# A nanobody on the helical face of PilF

The surface this nanobody covers on its target, the Tfp pilus assembly protein PilF, is made of helices and adjoining loops, rich in charged side chains with a few hydrophobic ones among them. All structures and binding outcomes here are computed, not measured.

Target sequence: MPKPGTEGSSVHRKLPKVKRVQTDDERVDEDLKVAKFYMRDDNLPGAYLRAQDAVKTQPDYSAAHYALAEIAQKMKKKDEAIAEFQTYLKLDPDGERAKEAHKALDQLK

Starting nanobody: QVQLQESGGGSVQAGGSLRLSCVASGSVSGIFFMDWYRQAPGKQRELVAGISSSGVTLYGDFVKGRFTISRDNAKNTVYLQMDSLKPEDTAVYYCAADQRLSRYSSASYWGHGTQVTVSS

Structure prediction before any mutation:
Amino acid sequence: MPKPGTEGSSVHRKLPKVKRVQTDDERVDEDLKVAKFYMRDDNLPGAYLRAQDAVKTQPDYSAAHYALAEIAQKMKKKDEAIAEFQTYLKLDPDGERAKEAHKALDQLK
Amino acid sequence: QVQLQESGGGSVQAGGSLRLSCVASGSVSGIFFMDWYRQAPGKQRELVAGISSSGVTLYGDFVKGRFTISRDNAKNTVYLQMDSLKPEDTAVYYCAADQRLSRYSSASYWGHGTQVTVSS
Repeated sequence: MPKPGTEGSSVHRKLPKVKRVQTDDERVDEDLKVAKFYMRDDNLPGAYLRAQDAVKTQPDYSAAHYALAEIAQKMKKKDEAIAEFQTYLKLDPDGERAKEAHKALDQLK
Repeated sequence: QVQLQESGGGSVQAGGSLRLSCVASGSVSGIFFMDWYRQAPGKQRELVAGISSSGVTLYGDFVKGRFTISRDNAKNTVYLQMDSLKPEDTAVYYCAADQRLSRYSSASYWGHGTQVTVSS
């Protein structure tokens, strides 16, 4: 595989018209939207991978932790769901989903 | 606030085509996803297609390759090319947009809808 500095080619090429580089905010927003769609379609593995990417990309974004918690809960990954709901509440104790997070924790513990 | 205006609806015969447009205006910074939904009388609203600001697309199962969503980021506009239309595609088509407002909140906006009618 070519090294990062070589861009995979030994010839000079004109760069294509620039595709805008995706920001971390855009990546996370996309991940969470796609994860929600996958949840509606009962594609739990796909939703899980997207929510994991969102949390990895922005670990202090409360909505990403809530999404991962909800998916983990549906996948019966109890310890992960608990940890992620707790992280959501730590980041956003008065957030839109705080009531739901508390209820979910009560059910899981 | 974001306002969404749909256009391009109308009546066509089965097998025909329509192209819907939705223009977002107002405070459009932070829009990360735009979608088309549809609702026929007596039915629940269902996702037709969605597209992210980076170009990732989603389609409802019933689309089966017949519709194509596209986006012009410079104009904050999304398009739905609808080919091989069937009478069951008859519905009001709504544009929707999702916007990140802050690190912890987002908002969704809806257009007023445009009627698509497909005659057999």

Numbering runs sequentially along each chain, without an antibody scheme. Substitutions are always in the binder, and each candidate is built on and compared with the running best, initially the starting nanobody.

## The CDR1 and CDR3 loops

Q: Is binding lost with F33G+Y104R+S108R?

A: No, a large gain is predicted, making this the running best. The starting nanobody has no reliable pose. Now the binder's Gly33 grazes the target's Lys33, and Arg104 hydrogen-bonds to the backbone of target Leu91, although Arg108 sits near Lys33's like charge. No single substitution can claim the credit.

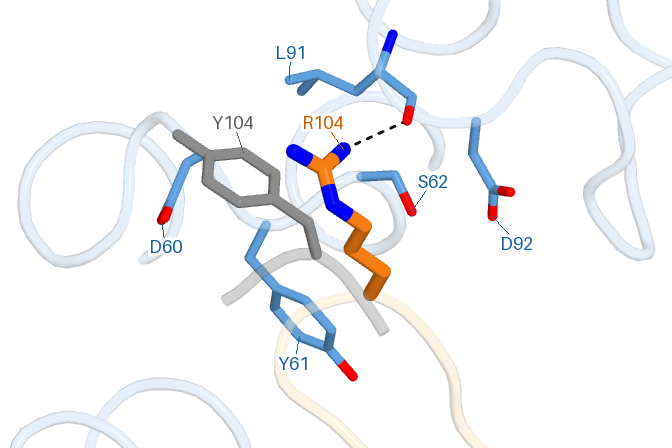
Y104R near target Ser62 and Leu91, with the old side chain gray, the new one orange and target residues blue. Dashes in these pictures mark polar contacts in a single prediction; the description keeps to bonds found in a majority of the models.

Q: After D98Y+R108Q, does the nanobody bind more or less avidly?

A: Far less avidly, the model suggests, and no dependable pose remains. Tyrosine cannot replace Asp98's salt bridge to target Lys33, which may outweigh any relief from removing Arg108's charge.

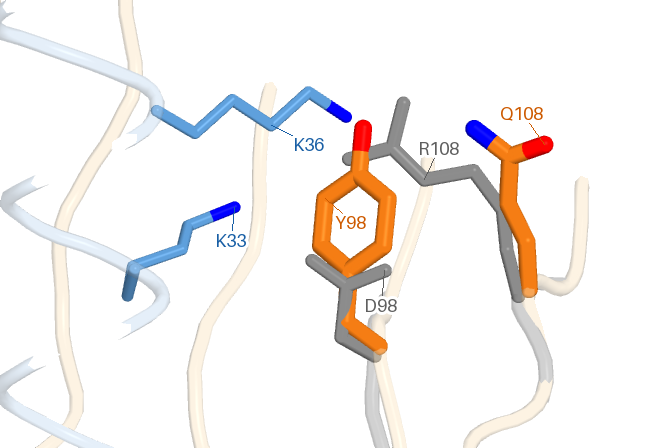
D98Y+R108Q laid onto the earlier pose, near target Lys33 and Lys36.

Q: What's the binding verdict on G33K?

A: Unfavorable: much weaker predicted binding, with no trustworthy pose. Where glycine only brushed the target's Lys33, lysine probably brings both crowding and repulsion.

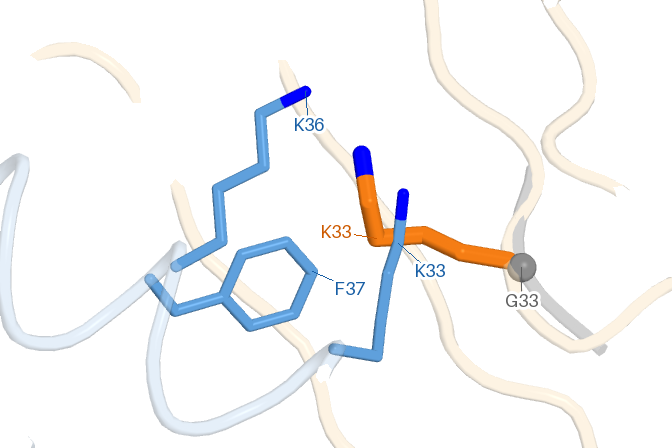
G33K laid onto the earlier pose, near target Lys33, Lys36 and Phe37.

Q: Is G33E+I51Y+R100Y worth pursuing?

A: No, it is predicted to bind far worse, and its placement is uncertain. Gly33 and Ile51 had only glancing contacts, so larger residues may not fit. Tyrosine also cannot reproduce Arg100's salt bridge to target Asp29, a contact accompanied by packing on Asp25 and Tyr61 and a hydrogen bond to Gln58.

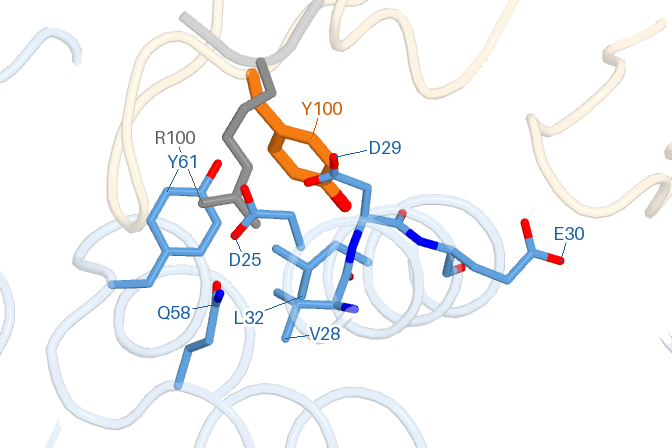
R100Y laid onto the earlier pose, near target Asp25, Asp29, Gln58 and Tyr61.

## The CDR2 and CDR3 loops

Q: Does V56L+R103H improve binding?

A: Yes, a predicted improvement, and it becomes the running best. Position 56 moves from the target's Val34 to its Glu30, while His103, like the arginine before it, makes only light contact. The pose shifts: the binder loses hydrogen bonds to target Glu30, but its Asp35 and Glu46 gain salt bridges to target Lys36 and Arg40. That charge pairing may explain the gain.

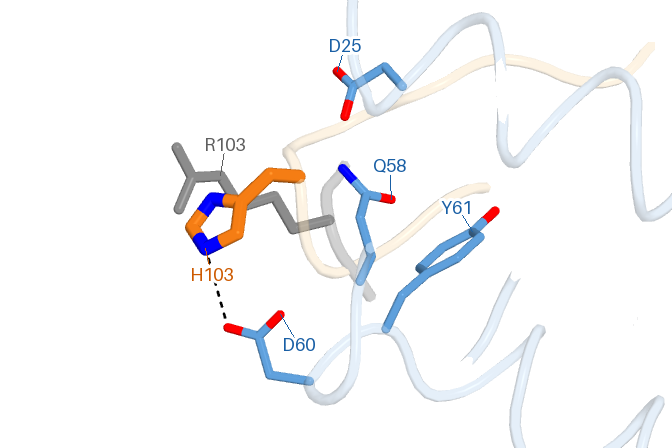
R103H near target Asp25, Gln58, Asp60 and Tyr61.

Q: Is L58A+R100K+R104Y likely to hurt the interaction?

A: Yes, severely, by prediction, leaving no credible pose. Leu58 had rested on target Lys33, Val34 and Phe37, and Arg104 on target Asp60. Arg100 had bridged target Asp25 and Asp29; lysine keeps its charge but lacks its broad hydrogen-bonding head. Any of the three could be responsible.

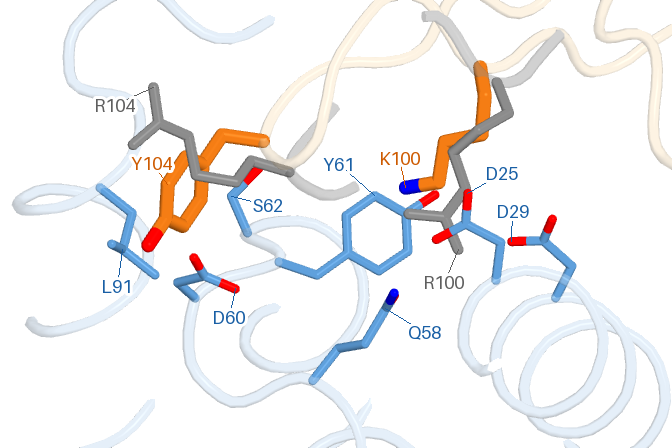
R100K+R104Y laid onto the earlier pose, near target Asp25, Asp29 and Asp60.

Q: Is binding lost with R108A?

A: No, the model has it gaining, and this becomes the running best. Arg108 lay near the target's positive Lys36, whereas Ala108 makes a backbone hydrogen bond to target Glu96. Relief of repulsion plausibly outweighs the contacts lost at the binder's Leu47 and Arg104.

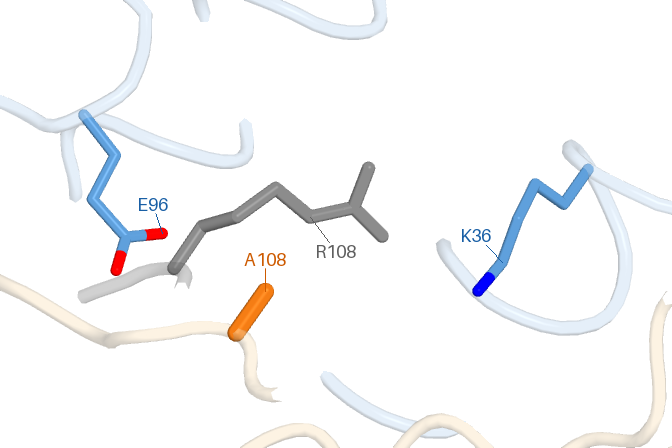
R108A near target Lys36 and Glu96.

Q: Does I51S+S106M+A108S bind more or less avidly?

A: Less avidly, the prediction says. Ser51 gains a backbone hydrogen bond to target Lys33, and Ser108 keeps the one to Glu96. However, Met106 trades serine's hydrogen bond and packing with target Tyr61 for contact with Ala63, and the binder's Ser52 and Asp61 lose contacts. Leaving Tyr61 may be part of the cost.

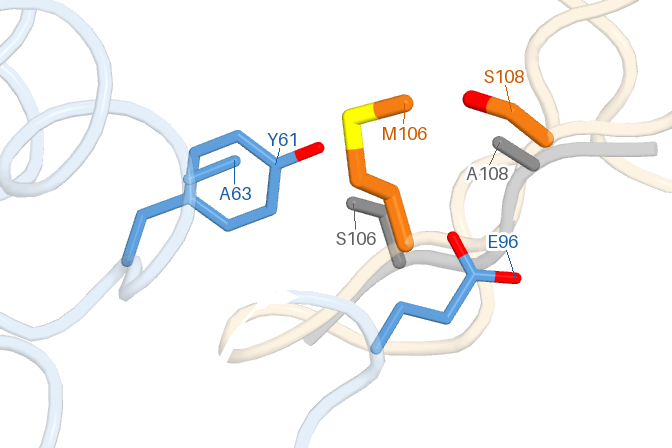
S106M+A108S near target Tyr61, Ala63 and Glu96.

## CDR2 and neighboring CDR1

Q: What's the verdict on G50F+S52D?

A: Unfavorable: weaker computed binding. Phe50 packs against target Lys33 and Phe37, where glycine scarcely reached, but Asp52 loses serine's contact with Lys33. New contacts form near the target's N-terminus, while the binder's Asp35 loses its salt bridge to Lys36. The added bulk may disturb the fit.

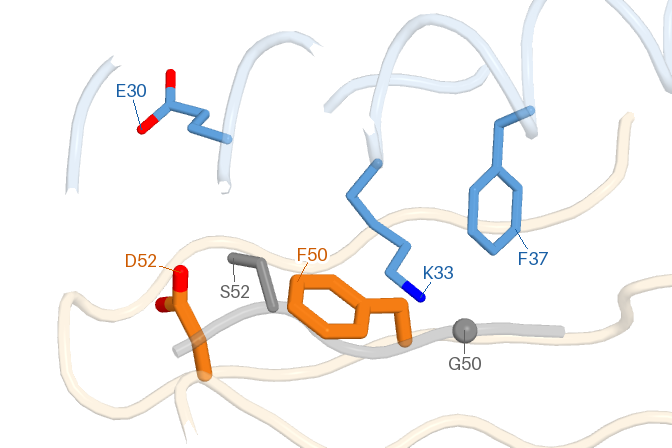
G50F+S52D near target Glu30, Lys33 and Phe37.

Q: Is I51L+L58F worth pursuing?

A: No, it is expected to bind worse. Both new residues touch the same target residues as the old ones, and the binder's Ser52 stops packing on target Lys33. The contacts offer little further explanation.

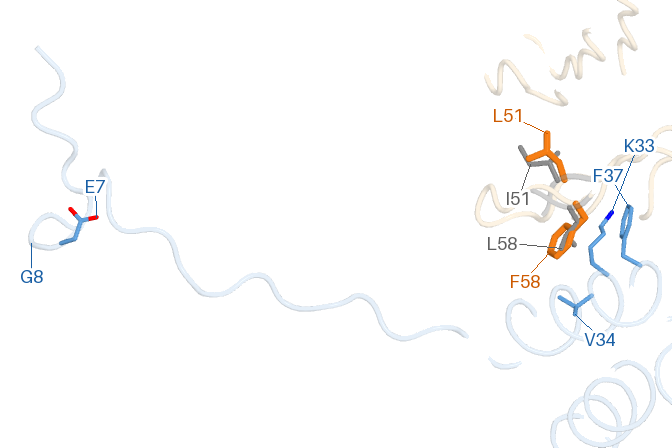
I51L+L58F near target Lys33, Val34 and Phe37.

Q: Does F32R+G33F represent an improvement?

A: No, a large predicted regression. Arg32 adds a salt bridge to target Asp29, and Phe33 presses on target Lys33, but the binder's Ser52 and Ser54 lose contacts. Designs with lysine, glutamate or phenylalanine at binder position 33 all fare poorly, suggesting there is little room.

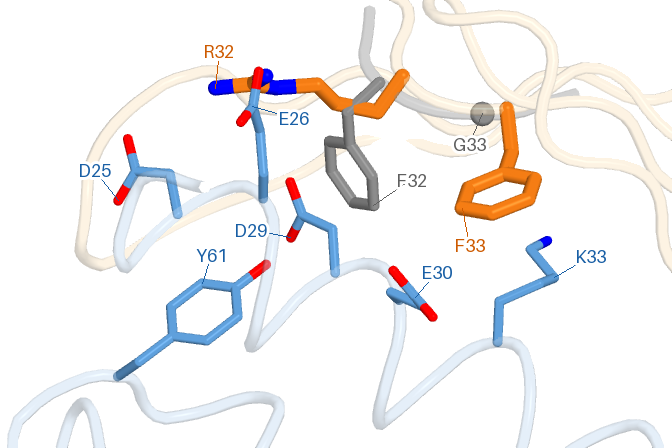
F32R+G33F near target Asp29, Glu30 and Lys33.

Q: Is L58A alone likely to hurt?

A: No, predicted binding stays about the same, and the running best keeps leucine. Ala58 retains only target Phe37, but the binder's Leu56 picks up Val34, perhaps compensating. This points to R100K or R104Y in the earlier three-substitution candidate containing L58A.

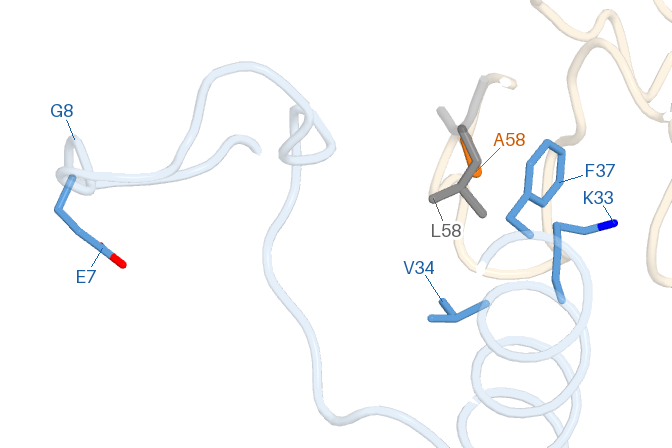
L58A near target Lys33, Val34 and Phe37.

## Across the three loops

Q: Is binding lost with F32K+S54Q+R104V?

A: No, a gain is predicted, and this becomes the running best. Lys32 adds a salt bridge to target Asp29. Gln54 exchanges serine's hydrogen bond to target Glu30 for bonds to Arg20 and Glu26. Val104 keeps the backbone bonds to target Ser62 and adds hydrophobic packing on Leu91. Each could help, together apparently outweighing hydrogen bonds lost at the binder's Ser106 and Ala108.

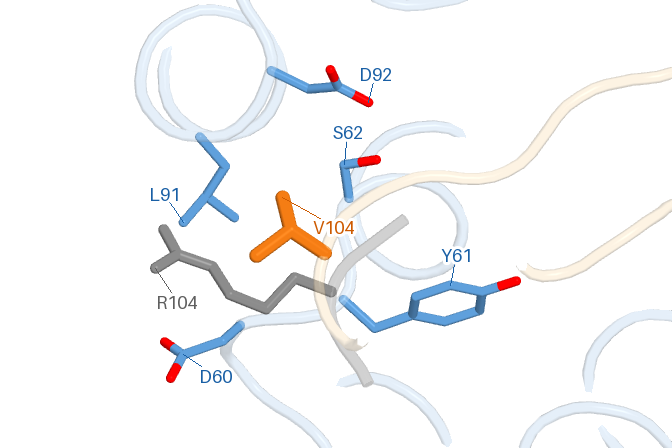
R104V near target Ser62 and Leu91.

Q: After V104L+A108L, is binding more or less avid?

A: Far less avid, in the model. Leu104 keeps the bonds to target Ser62 but lies against charged Asp60 instead of Leu91, a poorer chemical match. Although Leu108 gains a backbone bond to target Glu96 and Asp98 bridges target Lys33, the binder's Lys32 loses its salt bridge and Gln54 a hydrogen bond. Larger side chains may unseat the loops.

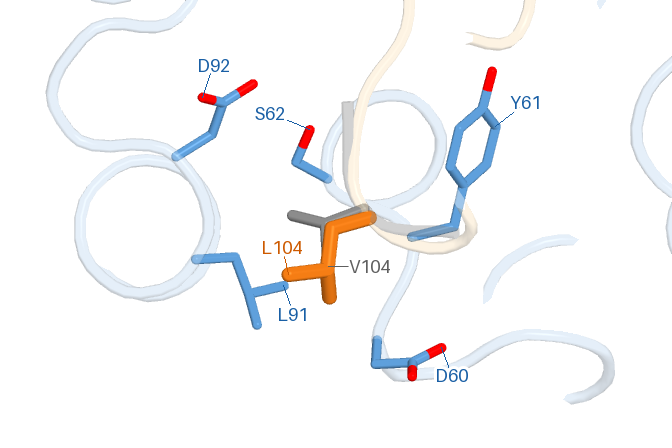
V104L near target Asp60, Ser62 and Leu91.

Q: What's the verdict on L58I+Y59G+R100N?

A: Unfavorable: much weaker predicted binding, without a reliable pose. Leu58 tolerated alanine, and Tyr59 hardly touched the target, though glycine could loosen its strand. Suspicion falls on neutral Asn100, which cannot form arginine's salt bridges to target Asp25 and Asp29.

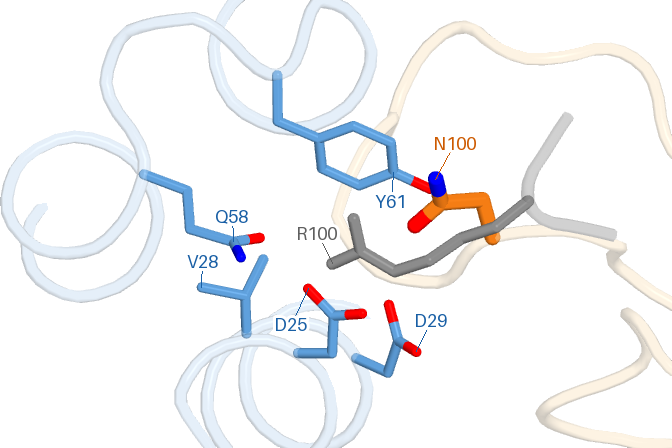
R100N laid onto the earlier pose, near target Asp25, Asp29 and Tyr61.

Q: Is S102G+S105T worth pursuing?

A: No, it is predicted to bind far worse. The pose shifts: position 102 leaves its light contact with target Tyr61, and position 105 hydrogen-bonds to target Glu70 instead of Asp92. Despite new contacts, the binder's Lys32 loses target Asp29, and Val104 loses a backbone bond to Ser62. These small changes may reshape CDR3.

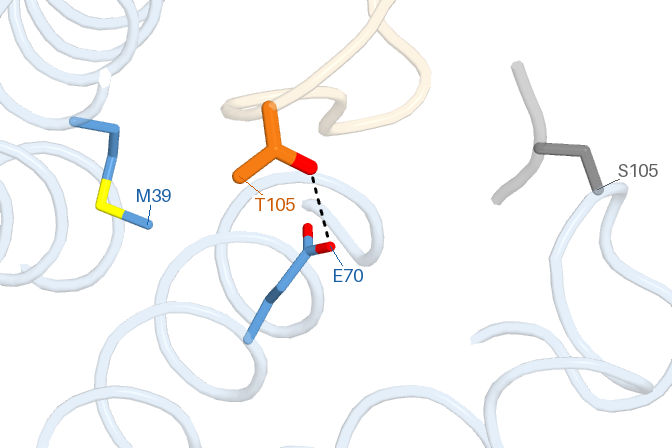
S105T near target Met39 and Glu70, with the old binder laid onto the new pose.

## The whole interface

The overall best is the F32K+S54Q+R104V candidate, which also carries F33G, V56L, R103H and Ala108. Its modelled interface is confident, and its predicted binding is far better than the starting nanobody's.

Final nanobody: QVQLQESGGGSVQAGGSLRLSCVASGSVSGIKGMDWYRQAPGKQRELVAGISSQGLTLYGDFVKGRFTISRDNAKNTVYLQMDSLKPEDTAVYYCAADQRLSHVSSAAYWGHGTQVTVSS

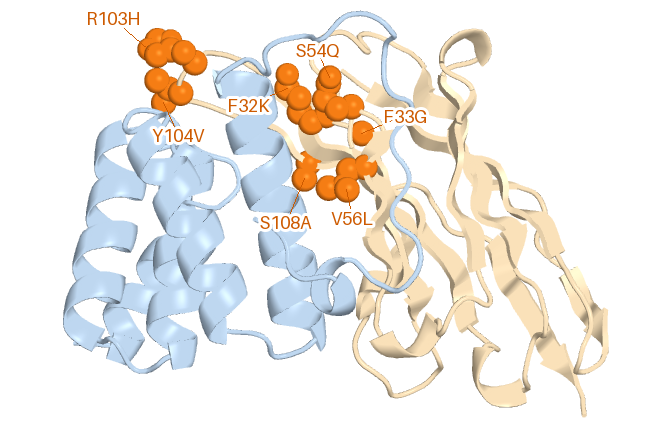
The final complex, with the target pale blue, the binder pale orange and side chains that differ from the start as orange spheres.

The predictions favor complementary charge. The binder's Arg100 meets target Asp25 and Asp29, and Lys32 also meets Asp29. Every candidate replacing Arg100 fares much worse, though none changes it alone. The target's Lys33, Lys36 and Arg40 call for acids, supplied by the binder's Asp35, Asp98 and Glu46.

They also favor modest hydrophobic side chains: binder Leu47 and Leu58 on target Phe37, with alanine tolerated at 58, and Val104 on target Leu91. Polar residues complete the edges, with binder Gln54 at target Arg20 and Glu26, Ser105 at Asp92, and Ser106 against Tyr61.

Keep glycine at binder position 33 and a small, neutral residue at 108. The predictions argue against positive charge beside the target's lysines, added bulk around binder positions 50 and 51, and changes that move CDR3 away from target Tyr61 and Ser62.